Scientist: The target is a PqqD family protein from the Terrabacteria group, possibly just one domain of it: MSAPFLAAELDGEVVLLDVAKARLIHLDSAARRVWEACEGRTTAEMTATLGGPEQHLAESLRSLADAGVLWEEDGRWRRASLRWVGPR

The starting binder is this nanobody: QVQLVESGGGSVQAGGSLRLSCAASGSISSFNSVGWFRQAPGKEREGVAALLTKSGLTYYADSVKGRFTVSLDNAKNTVYLQMNSLKPEDTALYYCAANNRRFVISLQADDYDYWGQGTQVTVSA

Computed backbone of the complex, before any changes:
Amino acid sequence: MSAPFLAAELDGEVVLLDVAKARLIHLDSAARRVWEACEGRTTAEMTATLGGPEQHLAESLRSLADAGVLWEEDGRWRRASLRWVGPR
Amino acid sequence: QVQLVESGGGSVQAGGSLRLSCAASGSISSFNSVGWFRQAPGKEREGVAALLTKSGLTYYADSVKGRFTVSLDNAKNTVYLQMNSLKPEDTALYYCAANNRRFVISLQADDYDYWGQGTQVTVSA
């Protein structure tokens, strides 16, 4: 069972702390929109929702997956478990 | 190929200050983040401070928080580590490191792909 990220909102952006490691992930507004929209969707469905070139979206999803905040399961994206801290 | 070069190390008395510089042969802002690491004799390399190049967001090890400040000067293509209130425990070889792991601010050495050769900091009691 993976440890949840601790999540906080800062000026409309999201900061995630990897509880198991000394690592923070900073989602600016654009990355936050991708991350918030991804749950349960394919990359194609996300392109339809968010607009823009699919290649740019795919690169963002891959980078977020490398950071460990989401992953692909059966062609659909899943977000990592979170525990929100502080005001949203 | 981008190279990182540290400078500004030296010897100071406890309580003193030093400013380290990390210069890149290419654009330092093209990296996602830049971090400072240190290694004392007989110890593991440890993360000291990190900075996201786009936003300026910073992350510090607890042992240096409030004493060290990492910053980026885009015009000079240089990242600095301002070290104040230095202690003998800060004695180490200090490294600049960079990565292209988008979104990630890390004090974990394994998250960094580009490394400088290091600059020595020695703090006398």

Where do they meet?

Colleague: Every structure and binding effect here is predicted, with nothing measured, and residues are numbered sequentially along each chain. The site spans a target strand from Ala22 to Leu27 and helical residues including Ala31, Ser63, Leu64 and Ala67. The binder's CDR3 loop pairs with that strand through backbone hydrogen bonds, while CDR2 rests against the target's Ala22, Leu24 and His26. Each round alters the template, meaning the best design so far.

Scientist: Take aspartate in place of the binder's Asn32 and leucine in place of Ile105. Better, worse or a tie?

Colleague: Better, as predicted, so this becomes the template. Position 32, in CDR1, makes no steady contact either way. Leu105, in CDR3, keeps the backbone bond and packing with the target's Leu24, and the binder's Arg102 loses a hydrogen bond to the target's Ser60. The contacts don't explain the gain.

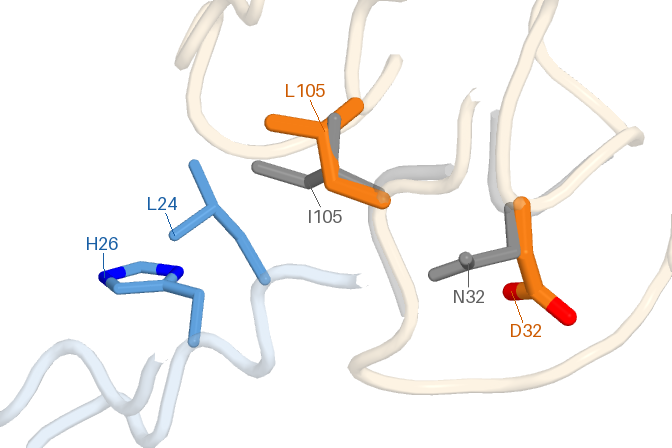
Leucine for Ile105 and aspartate for Asn32, with target Leu24 and His26; old side chains are gray, new ones orange and target residues blue. Here and below, any dashes link polar atoms that lie close in one sampled model; the discussion ignores those that don't recur across predictions.

Scientist: Do isoleucine in place of Leu52, tryptophan in place of Phe103 and tyrosine in place of Asp111 tend to improve or spoil binding?

Colleague: They are predicted to spoil it badly, leaving no reliable pose. In the template, Leu52 lies against the target's His26, Phe103 nestles among its Ala31, Ser63 and Leu64, and Asp111 forms a salt bridge with its Arg23. Tryptophan may be too bulky there, but any of the three could be responsible.

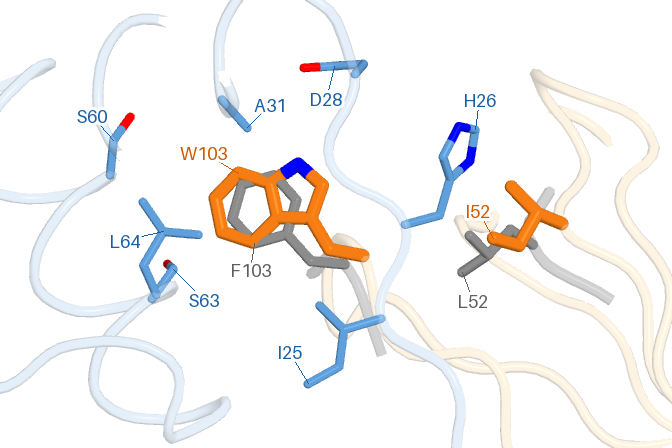
Tryptophan for Phe103 and isoleucine for Leu52, with target residues including His26, Ala31, Ser63 and Leu64.

Scientist: Does tyrosine in place of Asp111 help or hurt on its own?

Colleague: It hurts the predicted binding. The salt bridge to the target's Arg23 disappears, and tyrosine finds no steady contact, so the negative charge probably matters. The drop is smaller than last round's, suggesting the other substitutions there also cost something.

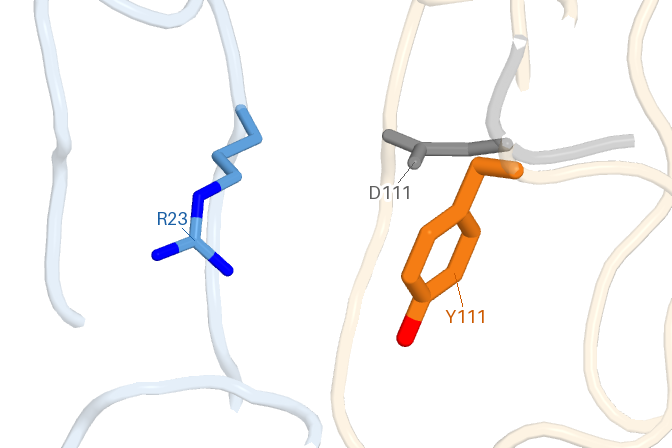
Tyrosine for Asp111, with target Arg23.

Scientist: With glutamate in place of Tyr59, lysine in place of Arg102 and asparagine in place of Ser106, does the binder hold on any differently?

Colleague: Yes, it is predicted to lose much of its hold, and its placement becomes uncertain. Tyr59, in CDR2, covers the target's Ala22, Arg23 and Leu24. Arg102 leans on the target's Ser63, and Ser106 only grazes the strand. Trading a ring for a charge on a largely nonpolar patch is a plausible cause, though it isn't isolated.

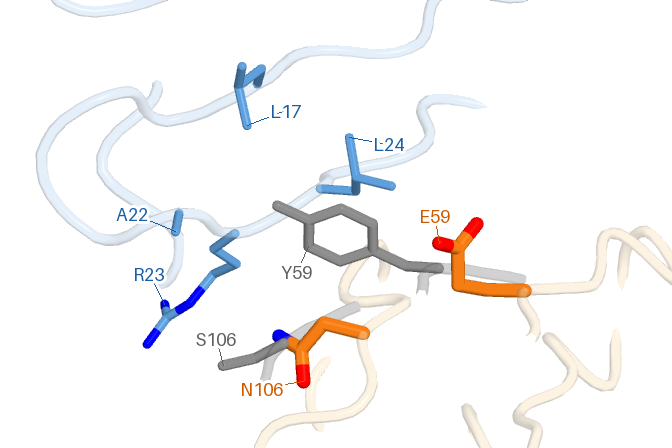
Glutamate for Tyr59 and asparagine for Ser106, with target Leu17, Ala22, Arg23 and Leu24.

Scientist: How is recognition affected by arginine in place of Tyr59, isoleucine in place of Leu105 and tyrosine in place of Ser106?

Colleague: Predicted recognition suffers greatly, with no trustworthy pose. Isoleucine already fitted against the target's Leu24 in the starting design, so I suspect the others. Arginine brings positive charge near the target's Arg23, and tyrosine may crowd the strand.

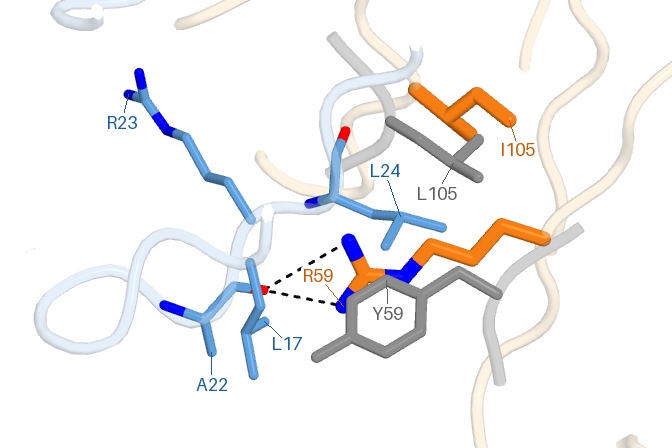
Arginine for Tyr59 and isoleucine for Leu105, with target Leu17, Ala22, Arg23 and Leu24.

Scientist: How would you rate glutamate in place of Asp111?

Colleague: A predicted tie, so aspartate stays. Glutamate keeps the salt bridge to the target's Arg23. Set beside the tyrosine result, that suggests charge matters more here than exact length.

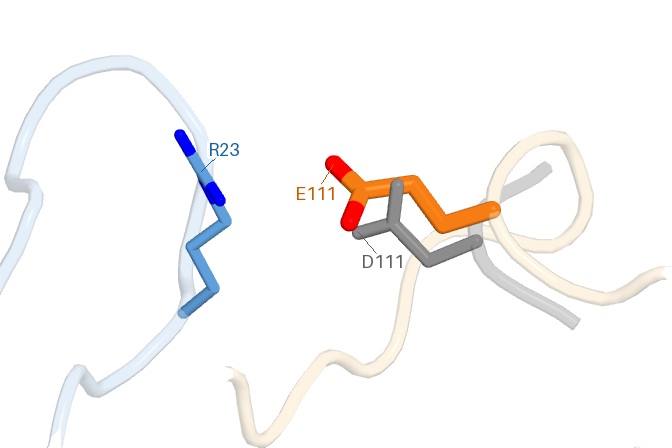
Glutamate for Asp111, with target Arg23.

Scientist: Is binding improved or spoiled by methionine in place of Leu52, lysine in place of Arg101 and serine in place of Leu105?

Colleague: Spoiled, in the prediction. Methionine still meets the target's His26, but lysine lacks the salt bridge that the template's Arg101 makes with the target's Asp66. Serine keeps the backbone bond to Leu24 without packing against it, and the binder's Arg102 comes off Ser63. Any of these losses could contribute.

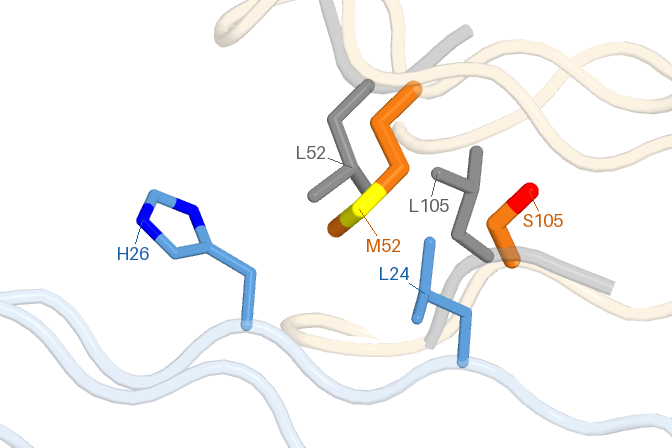
Serine for Leu105 and methionine for Leu52, with target Leu24 and His26.

Scientist: Do alanine in place of Ser55, arginine in place of Tyr59 and asparagine in place of Asp111 help or hurt?

Colleague: They hurt predicted binding severely, and no convincing arrangement emerges. Ser55 merely brushes the target's His26. The other two remove a packing ring and a negative partner from around the target's Arg23, which seems the likelier trouble.

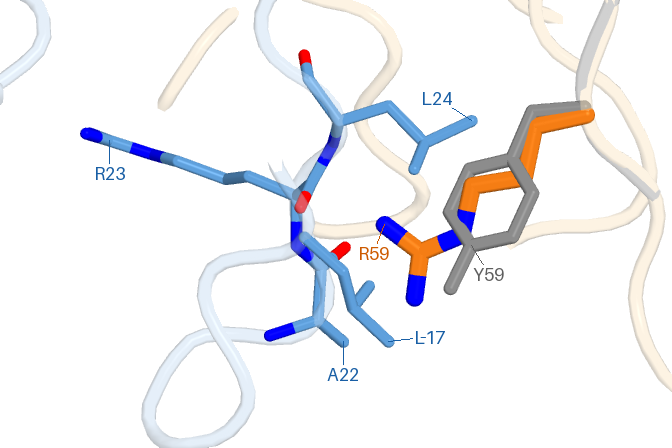
Arginine for Tyr59, laid onto the template's pose, with target Leu17, Ala22, Arg23 and Leu24.

Scientist: Does the hold change with leucine in place of Phe103 and tyrosine in place of Leu107?

Colleague: Yes, the expected hold is far weaker, with no dependable pose. Leucine may underfill the space among the target's Ala31, Ser63 and Leu64. Leu107 has only slight contact with the target's Ala22 in this template, but a ring there might still disturb the loop.

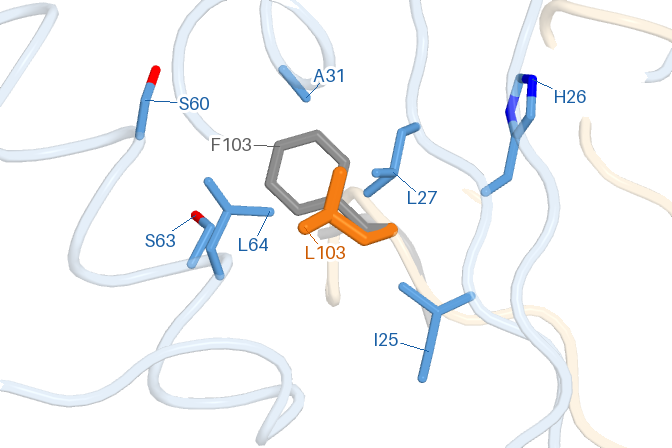
Leucine for Phe103, with target residues including His26, Ala31, Ser63 and Leu64.

Scientist: What happens to recognition with tyrosine in place of Arg101, threonine in place of Phe103 and tyrosine in place of Val104?

Colleague: Modelled recognition suffers. Tyr101 cannot make the salt bridge to the target's Asp66. Thr103 hydrogen-bonds to Ser63 but gives up the ring's packing and the backbone bond to His26, and the binder's Arg102 leaves Ser63. Tyr104 adds contact with the target's Ile25, and the binder's Leu57 reaches Leu24, apparently without compensating.

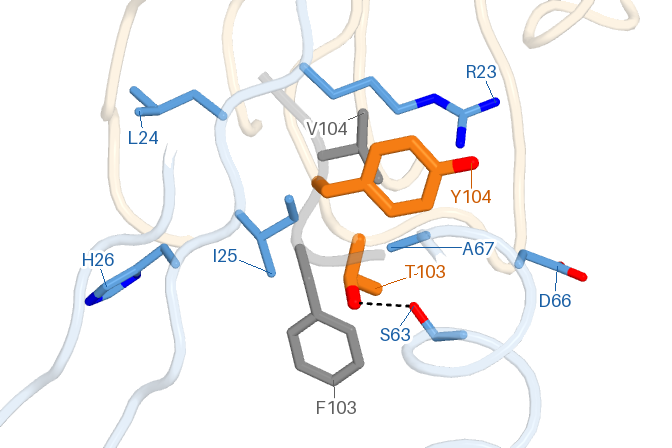
Threonine for Phe103 and tyrosine for Val104, with target residues including Ile25, His26, Ser63 and Ala67.

Scientist: Better, worse or a tie for isoleucine in place of both Val104 and Leu105, plus asparagine in place of Gln108?

Colleague: Predicted better, and all three enter the template. Ile104 packs against the target's Arg23 and Ala67 as valine did, perhaps more snugly. Ile105 keeps both interactions with Leu24. Where Gln108 rested on the target's Lys21, asparagine hydrogen-bonds to its backbone. That bond may help, but the credit can't be divided.

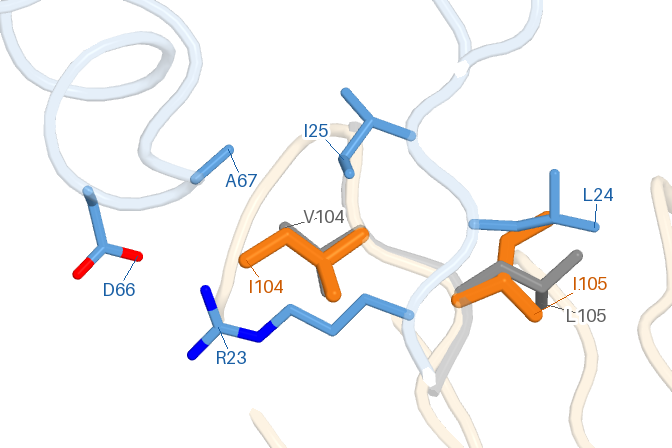
Isoleucine for Val104 and Leu105, with target residues including Arg23, Leu24 and Ala67.

Scientist: Do threonine in place of Arg101, isoleucine in place of Arg102 and valine in place of Ile105 improve binding or spoil it?

Colleague: They spoil predicted binding heavily. Valine preserves the interactions with the target's Leu24, and the binder's Leu57 gains contact with Val15 and Leu24. But the arginines' links to the target's Asp66 and Ser63 both vanish, presumably outweighing relief from repulsion between Arg101 and the target's Arg23.

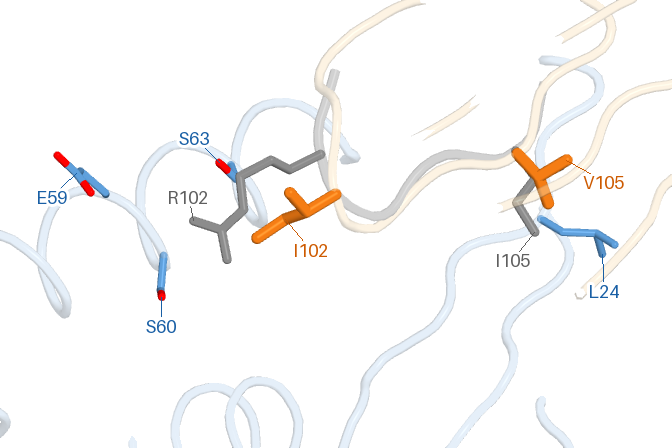
Valine for Ile105 and isoleucine for Arg102, with target Leu24, Glu59, Ser60 and Ser63.

Scientist: Do glycine in place of Leu52, isoleucine in place of Thr53 and arginine in place of Asn100 help or hurt?

Colleague: They help in the prediction and are carried forward. Glycine gives up contact with the target's His26, and positions 53 and 100 have no steady contact before or after. However, the binder's Ser55 now packs against His26, Ile104 reaches Asp66, and Ser106 bonds to the backbone of Ala22. The loops may be settling differently.

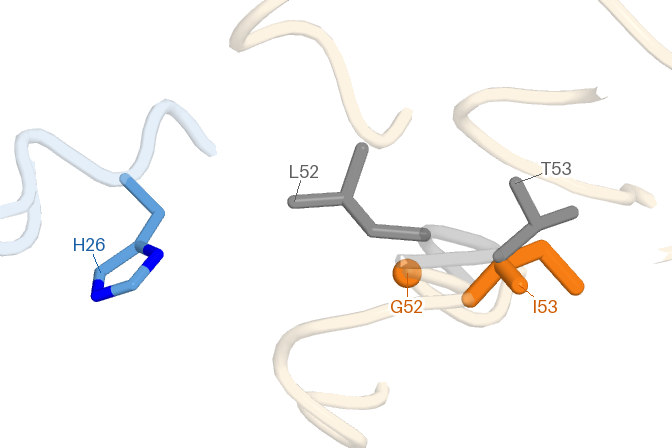
Glycine for Leu52 and isoleucine for Thr53, with target His26.

Scientist: If we swap in aspartate in place of Tyr59 and valine in place of Leu107, does the hold differ?

Colleague: Yes, the computed hold weakens. Tyr59 now spans the target's Leu17, Ala22, Arg23 and Leu24, whereas aspartate reaches only Leu24. Valine retains the backbone bond Leu107 makes to Ala22. The binder's Ser106 gains contact with Arg23 while Ile104 leaves Asp66. Losing the ring looks the likeliest cause.

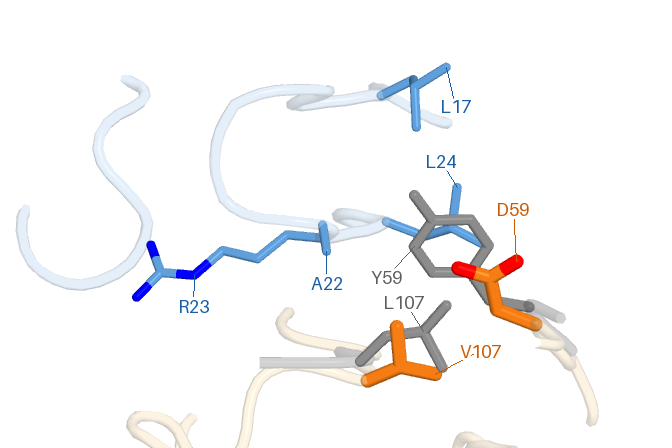
Aspartate for Tyr59 and valine for Leu107, with target Leu17, Ala22, Arg23 and Leu24.

Scientist: What does arginine in place of Asp110 do to recognition?

Colleague: Predicted recognition looks essentially the same, and the template stands. Neither residue contacts the target steadily, which probably explains why reversing the charge is tolerated.

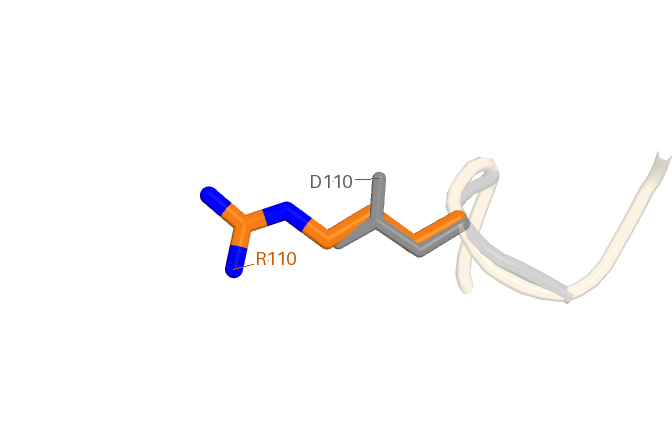
Arginine for Asp110, with no target residue near enough to draw.

Scientist: And your verdict on histidine in place of Asn99?

Colleague: Better by prediction, so it joins the template. Neither side chain has a steady target contact, and the binder actually loses Ile104's contact with Asp66 and Ser106's bond to Ala22. Histidine might support CDR3's shape, but the contacts offer no explanation.

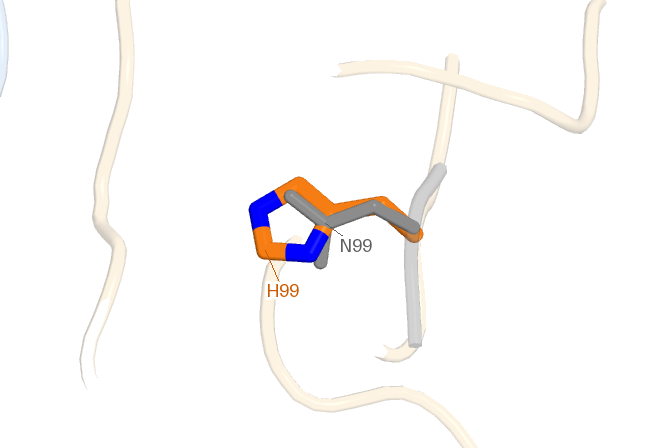
Histidine for Asn99, with no target residue near enough to draw.

Scientist: Do glutamine in place of Arg101, threonine in place of Arg102 and asparagine in place of Leu107 tend to improve or spoil binding?

Colleague: They are predicted to spoil it. Glutamine loses the salt bridge to the target's Asp66, and threonine scarcely reaches Ser63. Asparagine keeps the backbone bond to Ala22, so suspicion falls on losing the arginines.

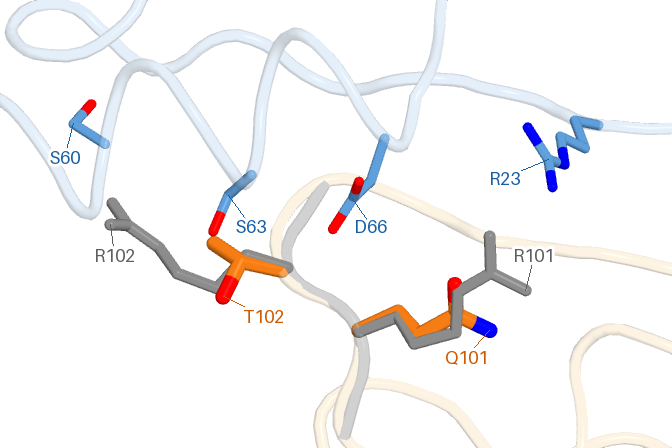
Threonine for Arg102 and glutamine for Arg101, with target Arg23, Ser60, Ser63 and Asp66.

Scientist: Which design comes out best overall?

Colleague: The template that gained His99: QVQLVESGGGSVQAGGSLRLSCAASGSISSFDSVGWFRQAPGKEREGVAALGIKSGLTYYADSVKGRFTVSLDNAKNTVYLQMNSLKPEDTALYYCAAHRRRFIISLNADDYDYWGQGTQVTVSA

It differs from the start by Asp32, Gly52, Ile53, His99, Arg100, Ile104 and Asn108. Its predicted binding is far better, and its modelled interface is confident.

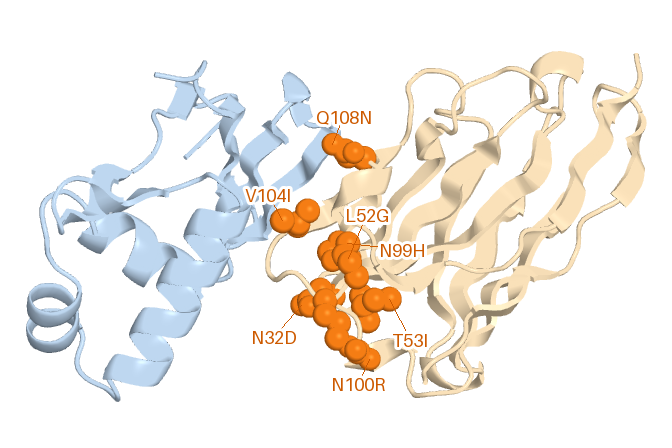
The final complex, target pale blue and binder pale orange, with side chains that differ from the start as orange spheres.

Scientist: So what does this target want from a binder?

Colleague: The predictions favor a CDR3 that pairs with the target's strand, with binder positions 103, 105 and 107 bonding to the backbone of His26, Leu24 and Ala22. Around that they favor phenylalanine at 103 against the helices, branched nonpolar side chains at 104 and 105, and tyrosine at 59 over the Leu17, Ala22 and Leu24 patch. The preferred polar partners are an acid at 111 for the target's Arg23, arginine at 101 for Asp66 and at 102 against Ser63, and asparagine at 108 for the Lys21 backbone.

They argue against removing the charge at 111, putting a charge at 59, and replacing Phe103 or those arginines, though only the first was examined on its own. Positions without direct contact, such as 99, can matter too.